How does a binder grip a surface where oily side chains sit right beside charged ones? A buried charge needs hydrogen-bonding partners to replace its water, while its hydrophobic neighbours want close nonpolar contact. That is the problem on this mostly helical patch of bacterial holo-[acyl-carrier-protein] synthase, and our binder is a 112-residue nanobody. Every structure and outcome here is a computational prediction, with no assay behind it.

Target: MSSNKIIGIGVDIESIQRFRDKPFAGNENFYKRIFTPLEIEYCLSKNDPYPNFTARFCAKEAIKKAIPQDLFIGWKDAEIRNDKTGKPFVHFLTSHKKNHPTFKDYVVHISLSHDKTQAIAFVVVQKD

Starting nanobody: EVQLVESGGGLVQAGGSLRLSCVASGITISSRVLAWYRQPPGNERDWVATIYKTTTFYADSVKGRFTVSRDNAKNTLYLQMNSLEPEDTATYYCWDPKSKIWGQGTLVTVSS

The predicted pose of the binder on its target:
Amino acid sequence: MSSNKIIGIGVDIESIQRFRDKPFAGNENFYKRIFTPLEIEYCLSKNDPYPNFTARFCAKEAIKKAIPQDLFIGWKDAEIRNDKTGKPFVHFLTSHKKNHPTFKDYVVHISLSHDKTQAIAFVVVQKD
Amino acid sequence: EVQLVESGGGLVQAGGSLRLSCVASGITISSRVLAWYRQPPGNERDWVATIYKTTTFYADSVKGRFTVSRDNAKNTLYLQMNSLEPEDTATYYCWDPKSKIWGQGTLVTVSS
Repeated sequence: MSSNKIIGIGVDIESIQRFRDKPFAGNENFYKRIFTPLEIEYCLSKNDPYPNFTARFCAKEAIKKAIPQDLFIGWKDAEIRNDKTGKPFVHFLTSHKKNHPTFKDYVVHISLSHDKTQAIAFVVVQKD
Repeated sequence: EVQLVESGGGLVQAGGSLRLSCVASGITISSRVLAWYRQPPGNERDWVATIYKTTTFYADSVKGRFTVSRDNAKNTLYLQMNSLEPEDTATYYCWDPKSKIWGQGTLVTVSS
């Protein structure tokens, strides 16, 4: 019987107002530096996109805190997606880093939440 | 009710061009995020392009060859496909992520 080791946890909390003060319209380059096209598509499909943008930013920050310090990750290297039930998960983009071995041995779990003013992300990293 | 209807697909030789159309009803497309996806035979549906207002995004595999645009007066989304390659063969779908509605698809076949 094998068991997975938890090798890290991460949490990040952010004010939604941070993103409301810098709305997507007129700040597209700022958003493109942090979020992937699919993340932007998802968030803009919501009546109020800013809780979802903030939660995704929190997720990226929480992942950085949860992975080993010697791993290098940019914001767009971790893409937050939703499954058929709407549950969020992480897809690591390796299209221009396909020989980077850092993430094939890891399972990353995320949970996202927000209220009217803040968003939070919680991350657990396992090694299989 | 939201409805998306694609057209403009067909058979084209490699190096050729096609323009796909997606006519929308039940929504006004001018300020809405809309996207093109494609499903190659026997494969999963892949993202192609997204448009929101004047901002466009493209998959790396089509960047420089495909252009997404819209005509607000006709409530129609377009995909201009140039320099087509056999790997572009797929059923192309229009997608509205807000309503979670797909179009029926239009088949593009690129022959060598």

Numbering is sequential along each chain, without any antibody scheme. Initially, the binder's Tyr37, Thr50 and Trp95 hydrogen-bond to the target's Glu41. Its CDR2 aromatics, Tyr52 and Phe57, cover nearby hydrophobic residues, and Lys98 in CDR3 reaches the target's Asn47. Mutations are always in the nanobody, and each mutant is built from, and compared with, the best design so far: the incumbent.

Do p.Thr50Tyr, p.Tyr52Phe and p.Thr55Pro make a better or a worse binder?

Result: A far worse one, by prediction. In CDR2, Thr50 hydrogen-bonds to the target's Glu41, Tyr52 rests against its Phe24 and Leu44, and Thr55 only grazes the surface. The mutant has no reliable pose, so explanations are inferences, but tyrosine may be too bulky to replace threonine's compact hydrogen bond.

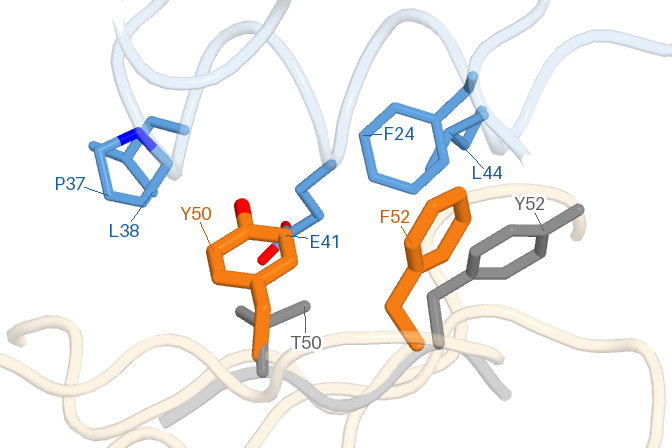
p.Tyr52Phe and p.Thr50Tyr on the incumbent's pose near Phe24, Glu41 and Leu44, with old side chains gray, new ones orange and target residues blue. In every panel, a dashed line is a polar contact in that particular model; the text follows the consensus of the predictions, so the two can differ.

What is the expected effect of p.Thr50Pro, p.Pro97Leu and p.Lys98His?

Result: Expected to diminish binding. Proline at 50 has no hydroxyl for the target's Glu41. In CDR3, the mutations replace Pro97, which lies against Glu41 and Ser45, and Lys98, the partner of Asn47. With the mutant's placement uncertain, any of these could be responsible.

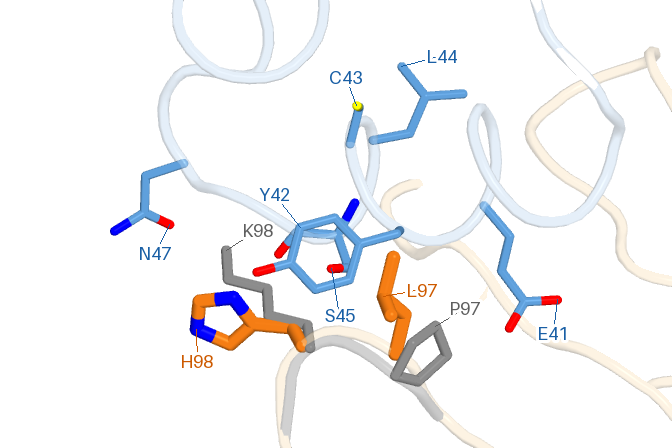
p.Pro97Leu and p.Lys98His on the incumbent's pose, beside target Glu41, Ser45 and Asn47.

Are p.Thr55Met and p.Pro97Thr a gain, a loss or a wash?

Result: A predicted loss, without a dependable pose. Thr55 merely brushes the target's Phe24, Glu28 and Lys32, so it has little contact to lose. Removing the Pro97 ring may cost both packing and loop rigidity.

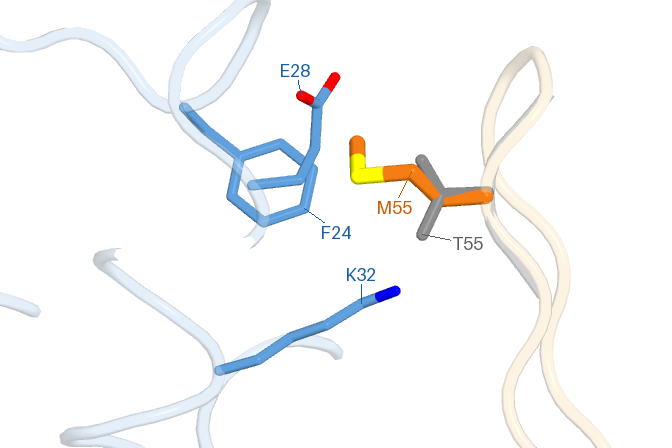
p.Thr55Met on the incumbent's pose, near target Phe24, Glu28 and Lys32.

Do p.Phe57Tyr and p.Lys98Ser favour or disfavour binding?

Result: They are predicted to disfavour it. Phe57 in CDR2 sits against the target's Lys32, Pro37 and Ile40, where an added hydroxyl might lack a partner. Serine at 98 may be too short to reach Asn47. No clear pose emerges to check either idea.

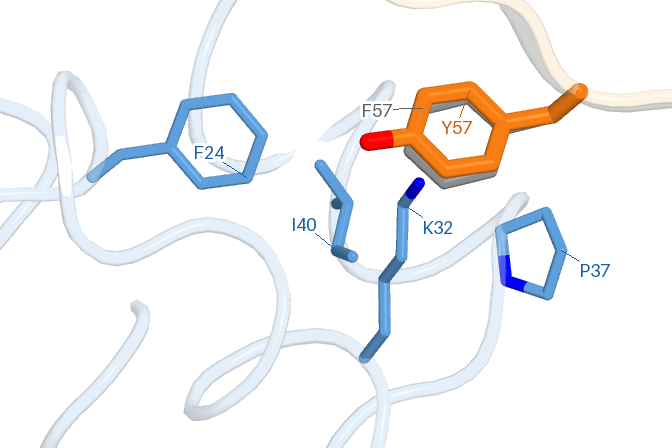
p.Phe57Tyr on the incumbent's pose, among target Lys32, Pro37 and Ile40.

Is the binder better or worse with p.Thr55Pro and p.Phe57Leu?

Result: Predicted to be worse. Proline constrains the CDR2 backbone at a lightly touching position, while leucine replaces the ring lying on the target's Pro37 and Ile40. The mutant cannot be placed confidently, and the old contacts don't say which change matters.

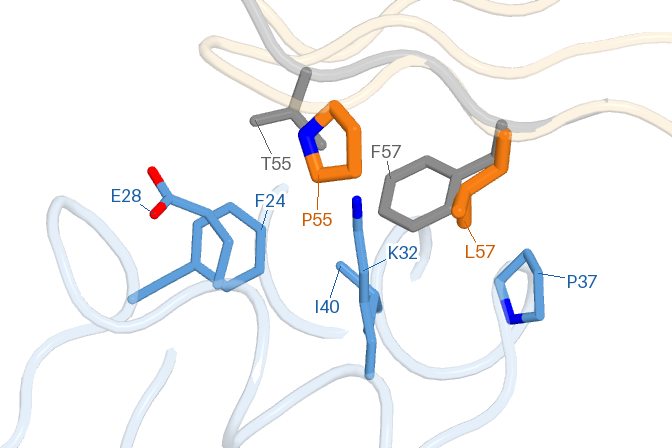
p.Phe57Leu and p.Thr55Pro on the incumbent's pose, with target Phe24, Pro37 and Ile40.

What should we expect from p.Pro97Asn and p.Lys98Ile?

Result: Much weaker predicted binding, and no settled pose. Asparagine puts a more flexible, polar residue where proline meets the target's Glu41 and Ser45, and isoleucine's side chain cannot hydrogen-bond to Asn47. Together they may unseat CDR3.

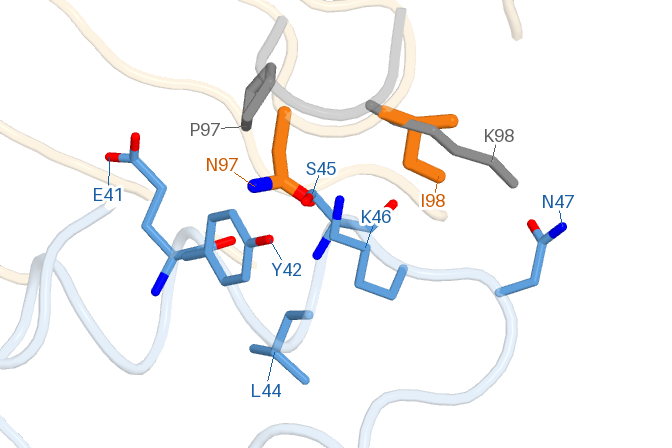
p.Pro97Asn and p.Lys98Ile on the incumbent's pose, facing target Glu41, Ser45 and Asn47.

Gain, loss or wash for p.Thr55Leu with p.Lys98Ile?

Result: A computed loss. Leucine offers more nonpolar surface near the target's Phe24, but there is no trustworthy pose to show it being used. Isoleucine again removes the polar group that reaches Asn47, a possible cost.

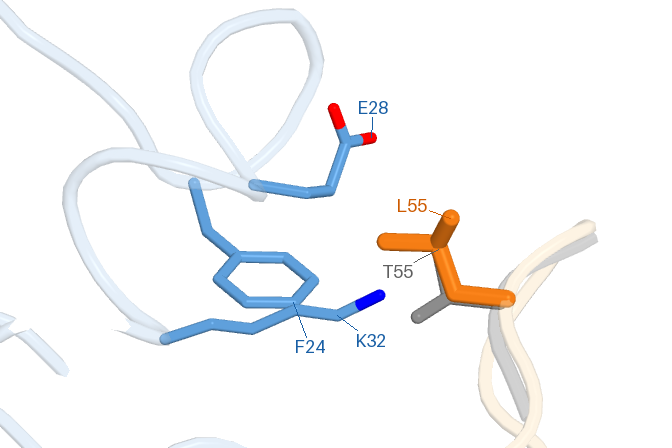
p.Thr55Leu on the incumbent's pose, close to target Phe24, Glu28 and Lys32.

Is binding favoured by p.Tyr52Arg and p.Thr55Gln?

Result: It is strongly disfavoured in the prediction. Arginine brings a charge to the spot where Tyr52 covers the target's Phe24 and Leu44, plausibly a poor match for those oily side chains. The pose is unresolved, leaving the role of glutamine at the edge unknown.

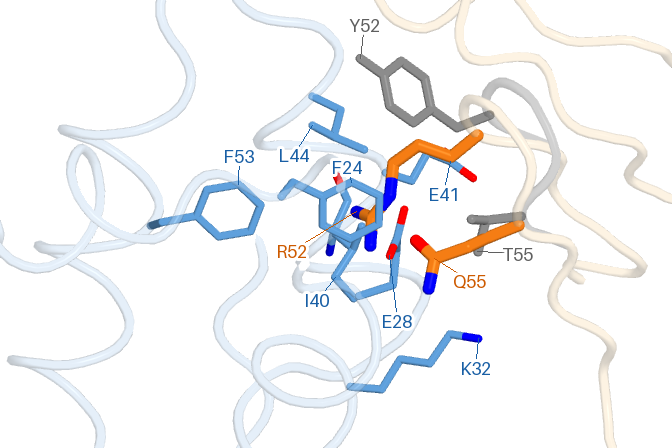
p.Tyr52Arg and p.Thr55Gln on the incumbent's pose, around target Phe24, Glu28 and Leu44.

Do p.Ala35Tyr, p.Phe57Gln and p.Lys98Tyr give a better or a worse binder?

Result: A far worse predicted binder, with no convincing pose. Ala35 in CDR1 just skims the target's Glu41, and a tyrosine there could crowd the surrounding hydrogen bonds. Meanwhile, position 57 turns polar beside the target's Ile40, and Asn47 loses its lysine partner.

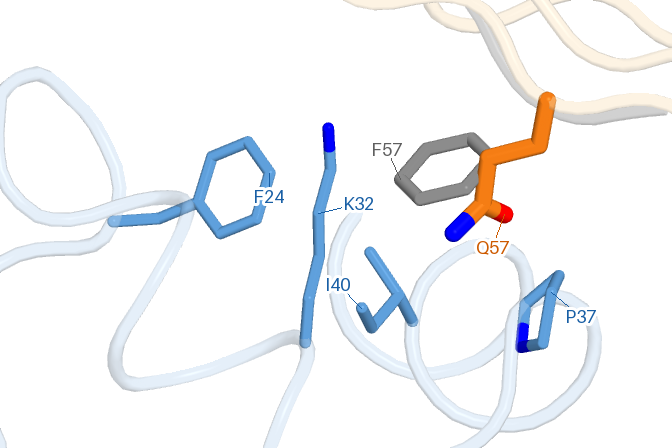
p.Phe57Gln on the incumbent's pose, next to target Lys32, Pro37 and Ile40.

How are p.Ala35Asp and p.Tyr52Lys expected to affect binding?

Result: They are expected to weaken it. Aspartate would put a negative charge near the target's negative Glu41, and lysine a positive one against hydrophobic Phe24 and Leu44. Both look mismatched, though the mutant's position is too uncertain to confirm this.

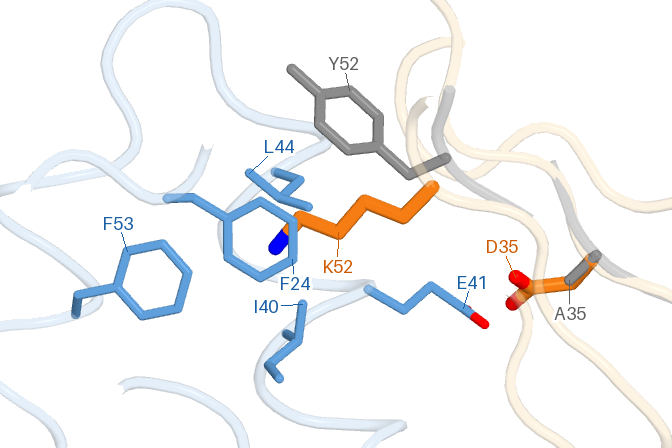
p.Tyr52Lys and p.Ala35Asp on the incumbent's pose, with target Phe24, Glu41 and Leu44.

Do p.Thr50Ile, p.Tyr52Ile and p.Pro97Thr add up to a gain, a loss or a wash?

Result: A large predicted loss, and no firm pose. Isoleucine keeps threonine's branching at 50 but lacks the hydroxyl that binds the target's Glu41. The broad ring over Phe24 and Leu44 also goes, as does the proline against Ser45, so the blame may be shared.

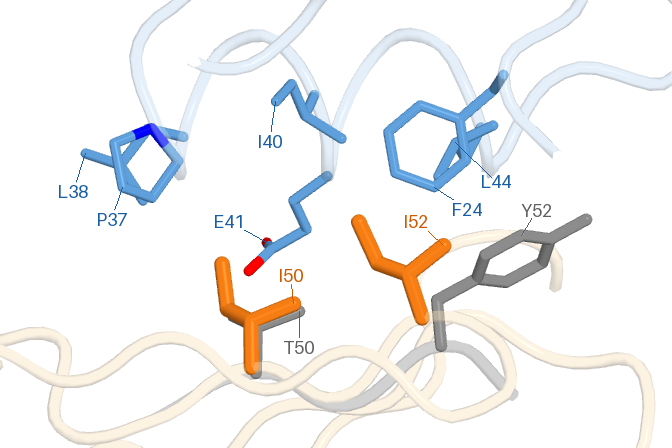
p.Tyr52Ile and p.Thr50Ile on the incumbent's pose, by target Phe24, Glu41 and Leu44.

Do p.Tyr52Phe and p.Trp95Gln work for or against binding?

Result: Heavily against it, by prediction. Phenylalanine keeps a ring for the target's Phe24 and Leu44 but drops the hydroxyl. Glutamine could in principle replace Trp95's hydrogen bond to Glu41, yet it lacks the indole's bulk, which may support CDR3. No reliable pose separates these effects.

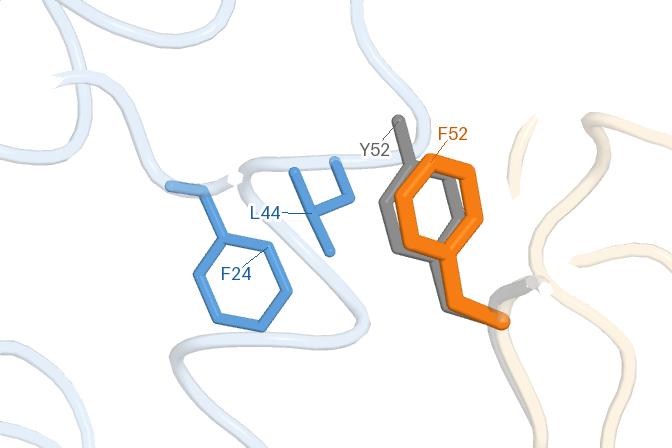
p.Tyr52Phe on the incumbent's pose, against target Phe24 and Leu44.

Will p.Val33Pro and p.Phe57Leu yield a better or a worse binder?

Result: A better one, by prediction, and both mutations pass into the new incumbent. In CDR1, Val33 lay against the target's Glu41 and Leu44, whereas Pro33 meets Leu44 and Ser45. Leu57 gives up phenylalanine's packing and only brushes Phe24, Glu28 and Lys32.

Other contacts shift too. The framework's Trp47 leaves the target's Leu38 and gains a hydrogen bond to Glu41, Tyr37 now also presses against Glu41, and Thr55 settles onto Glu28. Trp95 and Lys98 lose their hydrogen bonds. This suggests that the nanobody reseats itself. Since Leu57 also appeared in a weaker mutant, its value may depend on its companions.

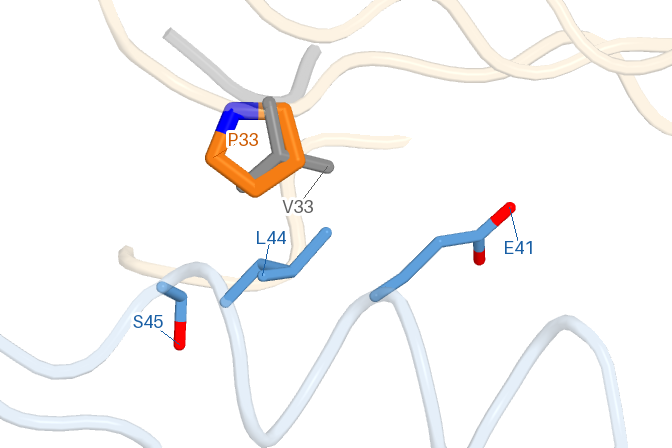
p.Val33Pro beside target Glu41, Leu44 and Ser45.

What effect should p.Pro33Phe, p.Tyr52Trp and p.Leu57Val have?

Result: They are expected to diminish binding sharply. Larger rings replace both binder residues touching the target's Leu44, and the lightly engaged Leu57 gets shorter. Crowding around Leu44 is conceivable, but the mutant has no dependable pose to show it.

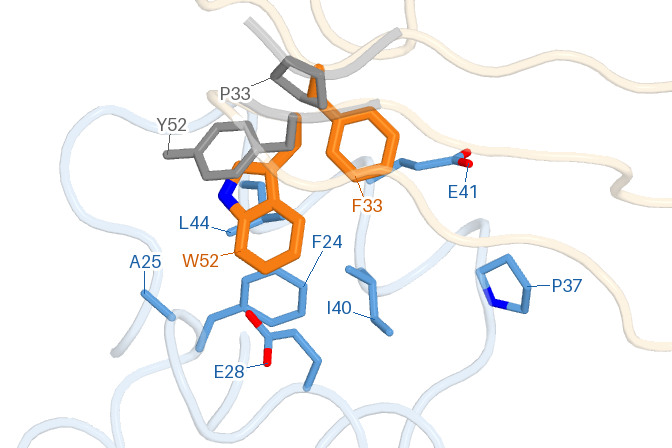
p.Pro33Phe and p.Tyr52Trp on the incumbent's pose, near target Phe24, Glu41 and Leu44.

Gain, loss or wash with p.Ala35His, p.Thr50Lys and p.Trp95Lys?

Result: A large computed loss, with the pose in doubt. Lysines might seem natural partners for the target's Glu41, but these displace Thr50's hydrogen bond and Trp95, which now rests on Leu38. With histidine also adding bulk at 35, the space around the glutamate may be overfilled.

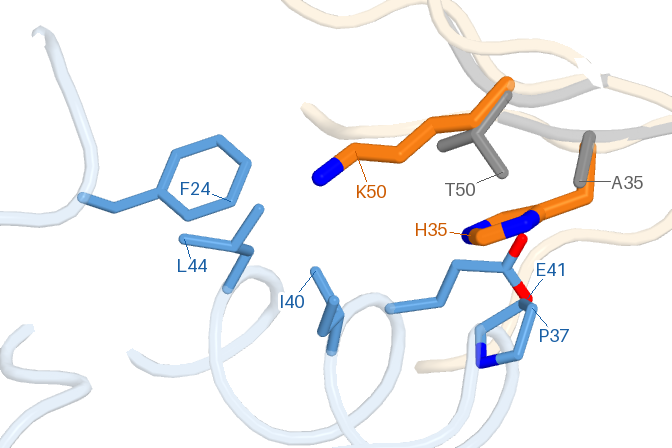
p.Thr50Lys and p.Ala35His on the incumbent's pose, around target Pro37, Glu41 and Leu44.

Do p.Tyr52Trp, p.Thr55Ile and p.Tyr58Gln favour or disfavour binding?

Result: They are predicted to favour it, and all are kept. Trp52 covers the target's Phe24 and Leu44 as tyrosine did, with a larger ring. Ile55 retains threonine's contact with Glu28 and adds Phe24 and Ala25. Tyr58 grazed Lys32, while Gln58 makes no lasting contact. Wider hydrophobic coverage by CDR2 is a plausible explanation, though no mutation is tested alone. Trp52's earlier poor showing may therefore reflect its partners.

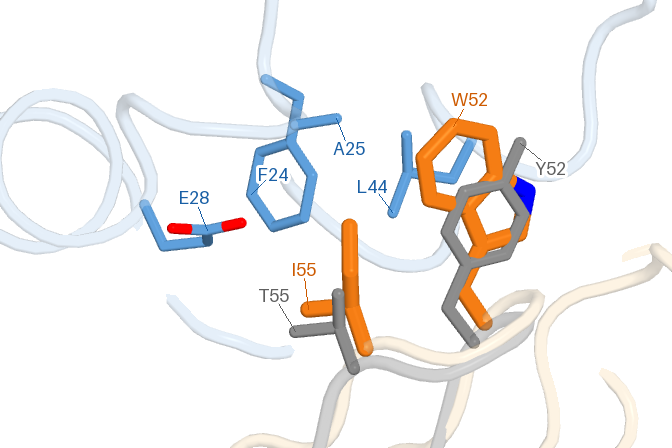
p.Thr55Ile and p.Tyr52Trp with target Phe24, Ala25, Glu28 and Leu44.

This mutant is the best overall, carrying p.Val33Pro, p.Tyr52Trp, p.Thr55Ile, p.Phe57Leu and p.Tyr58Gln. It is predicted to bind far better than the start, although its modelled interface earns only moderate confidence.

Final nanobody: EVQLVESGGGLVQAGGSLRLSCVASGITISSRPLAWYRQPPGNERDWVATIWKTITLQADSVKGRFTVSRDNAKNTLYLQMNSLEPEDTATYYCWDPKSKIWGQGTLVTVSS

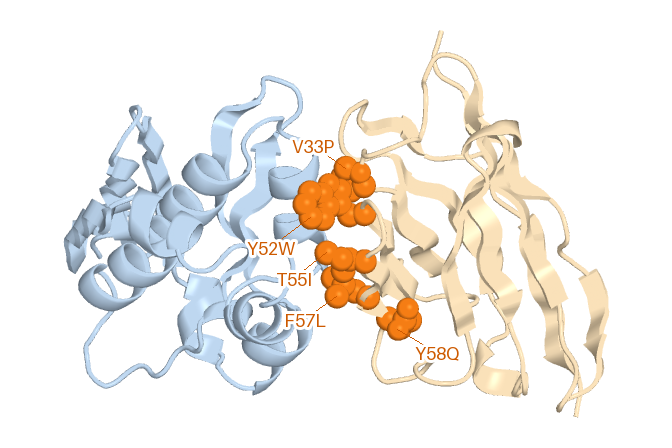
The whole final complex, with the target pale blue, the binder pale orange and side chains that differ from the start as orange spheres.

So what does this target want? The predictions favour neutral hydrogen-bond donors around its Glu41, supplied by the binder's Tyr37, Trp47 and Thr50. They favour hydrophobic cover next door: a large aromatic at 52 over the target's Phe24 and Leu44, isoleucine at 55 against Phe24, Ala25 and Glu28, and leucine at 57, which ends up against Phe24, Glu28 and Ile40. Compact prolines at 33 and 97 suit the helix around the target's Ser45, where the binder's Lys98 also comes to rest.

The predictions discourage charge at 52, bulk or acid at 35, and replacing Thr50, Trp95, Pro97 or Lys98. Every mutant with such a change fared worse, though always in combination with other mutations. One possible liability remains, the like charges of the binder's Lys63 and the target's Lys32 sitting close together. Above all, the modelled site favours small and polar at 50, surrounded by well-fitted nonpolar side chains.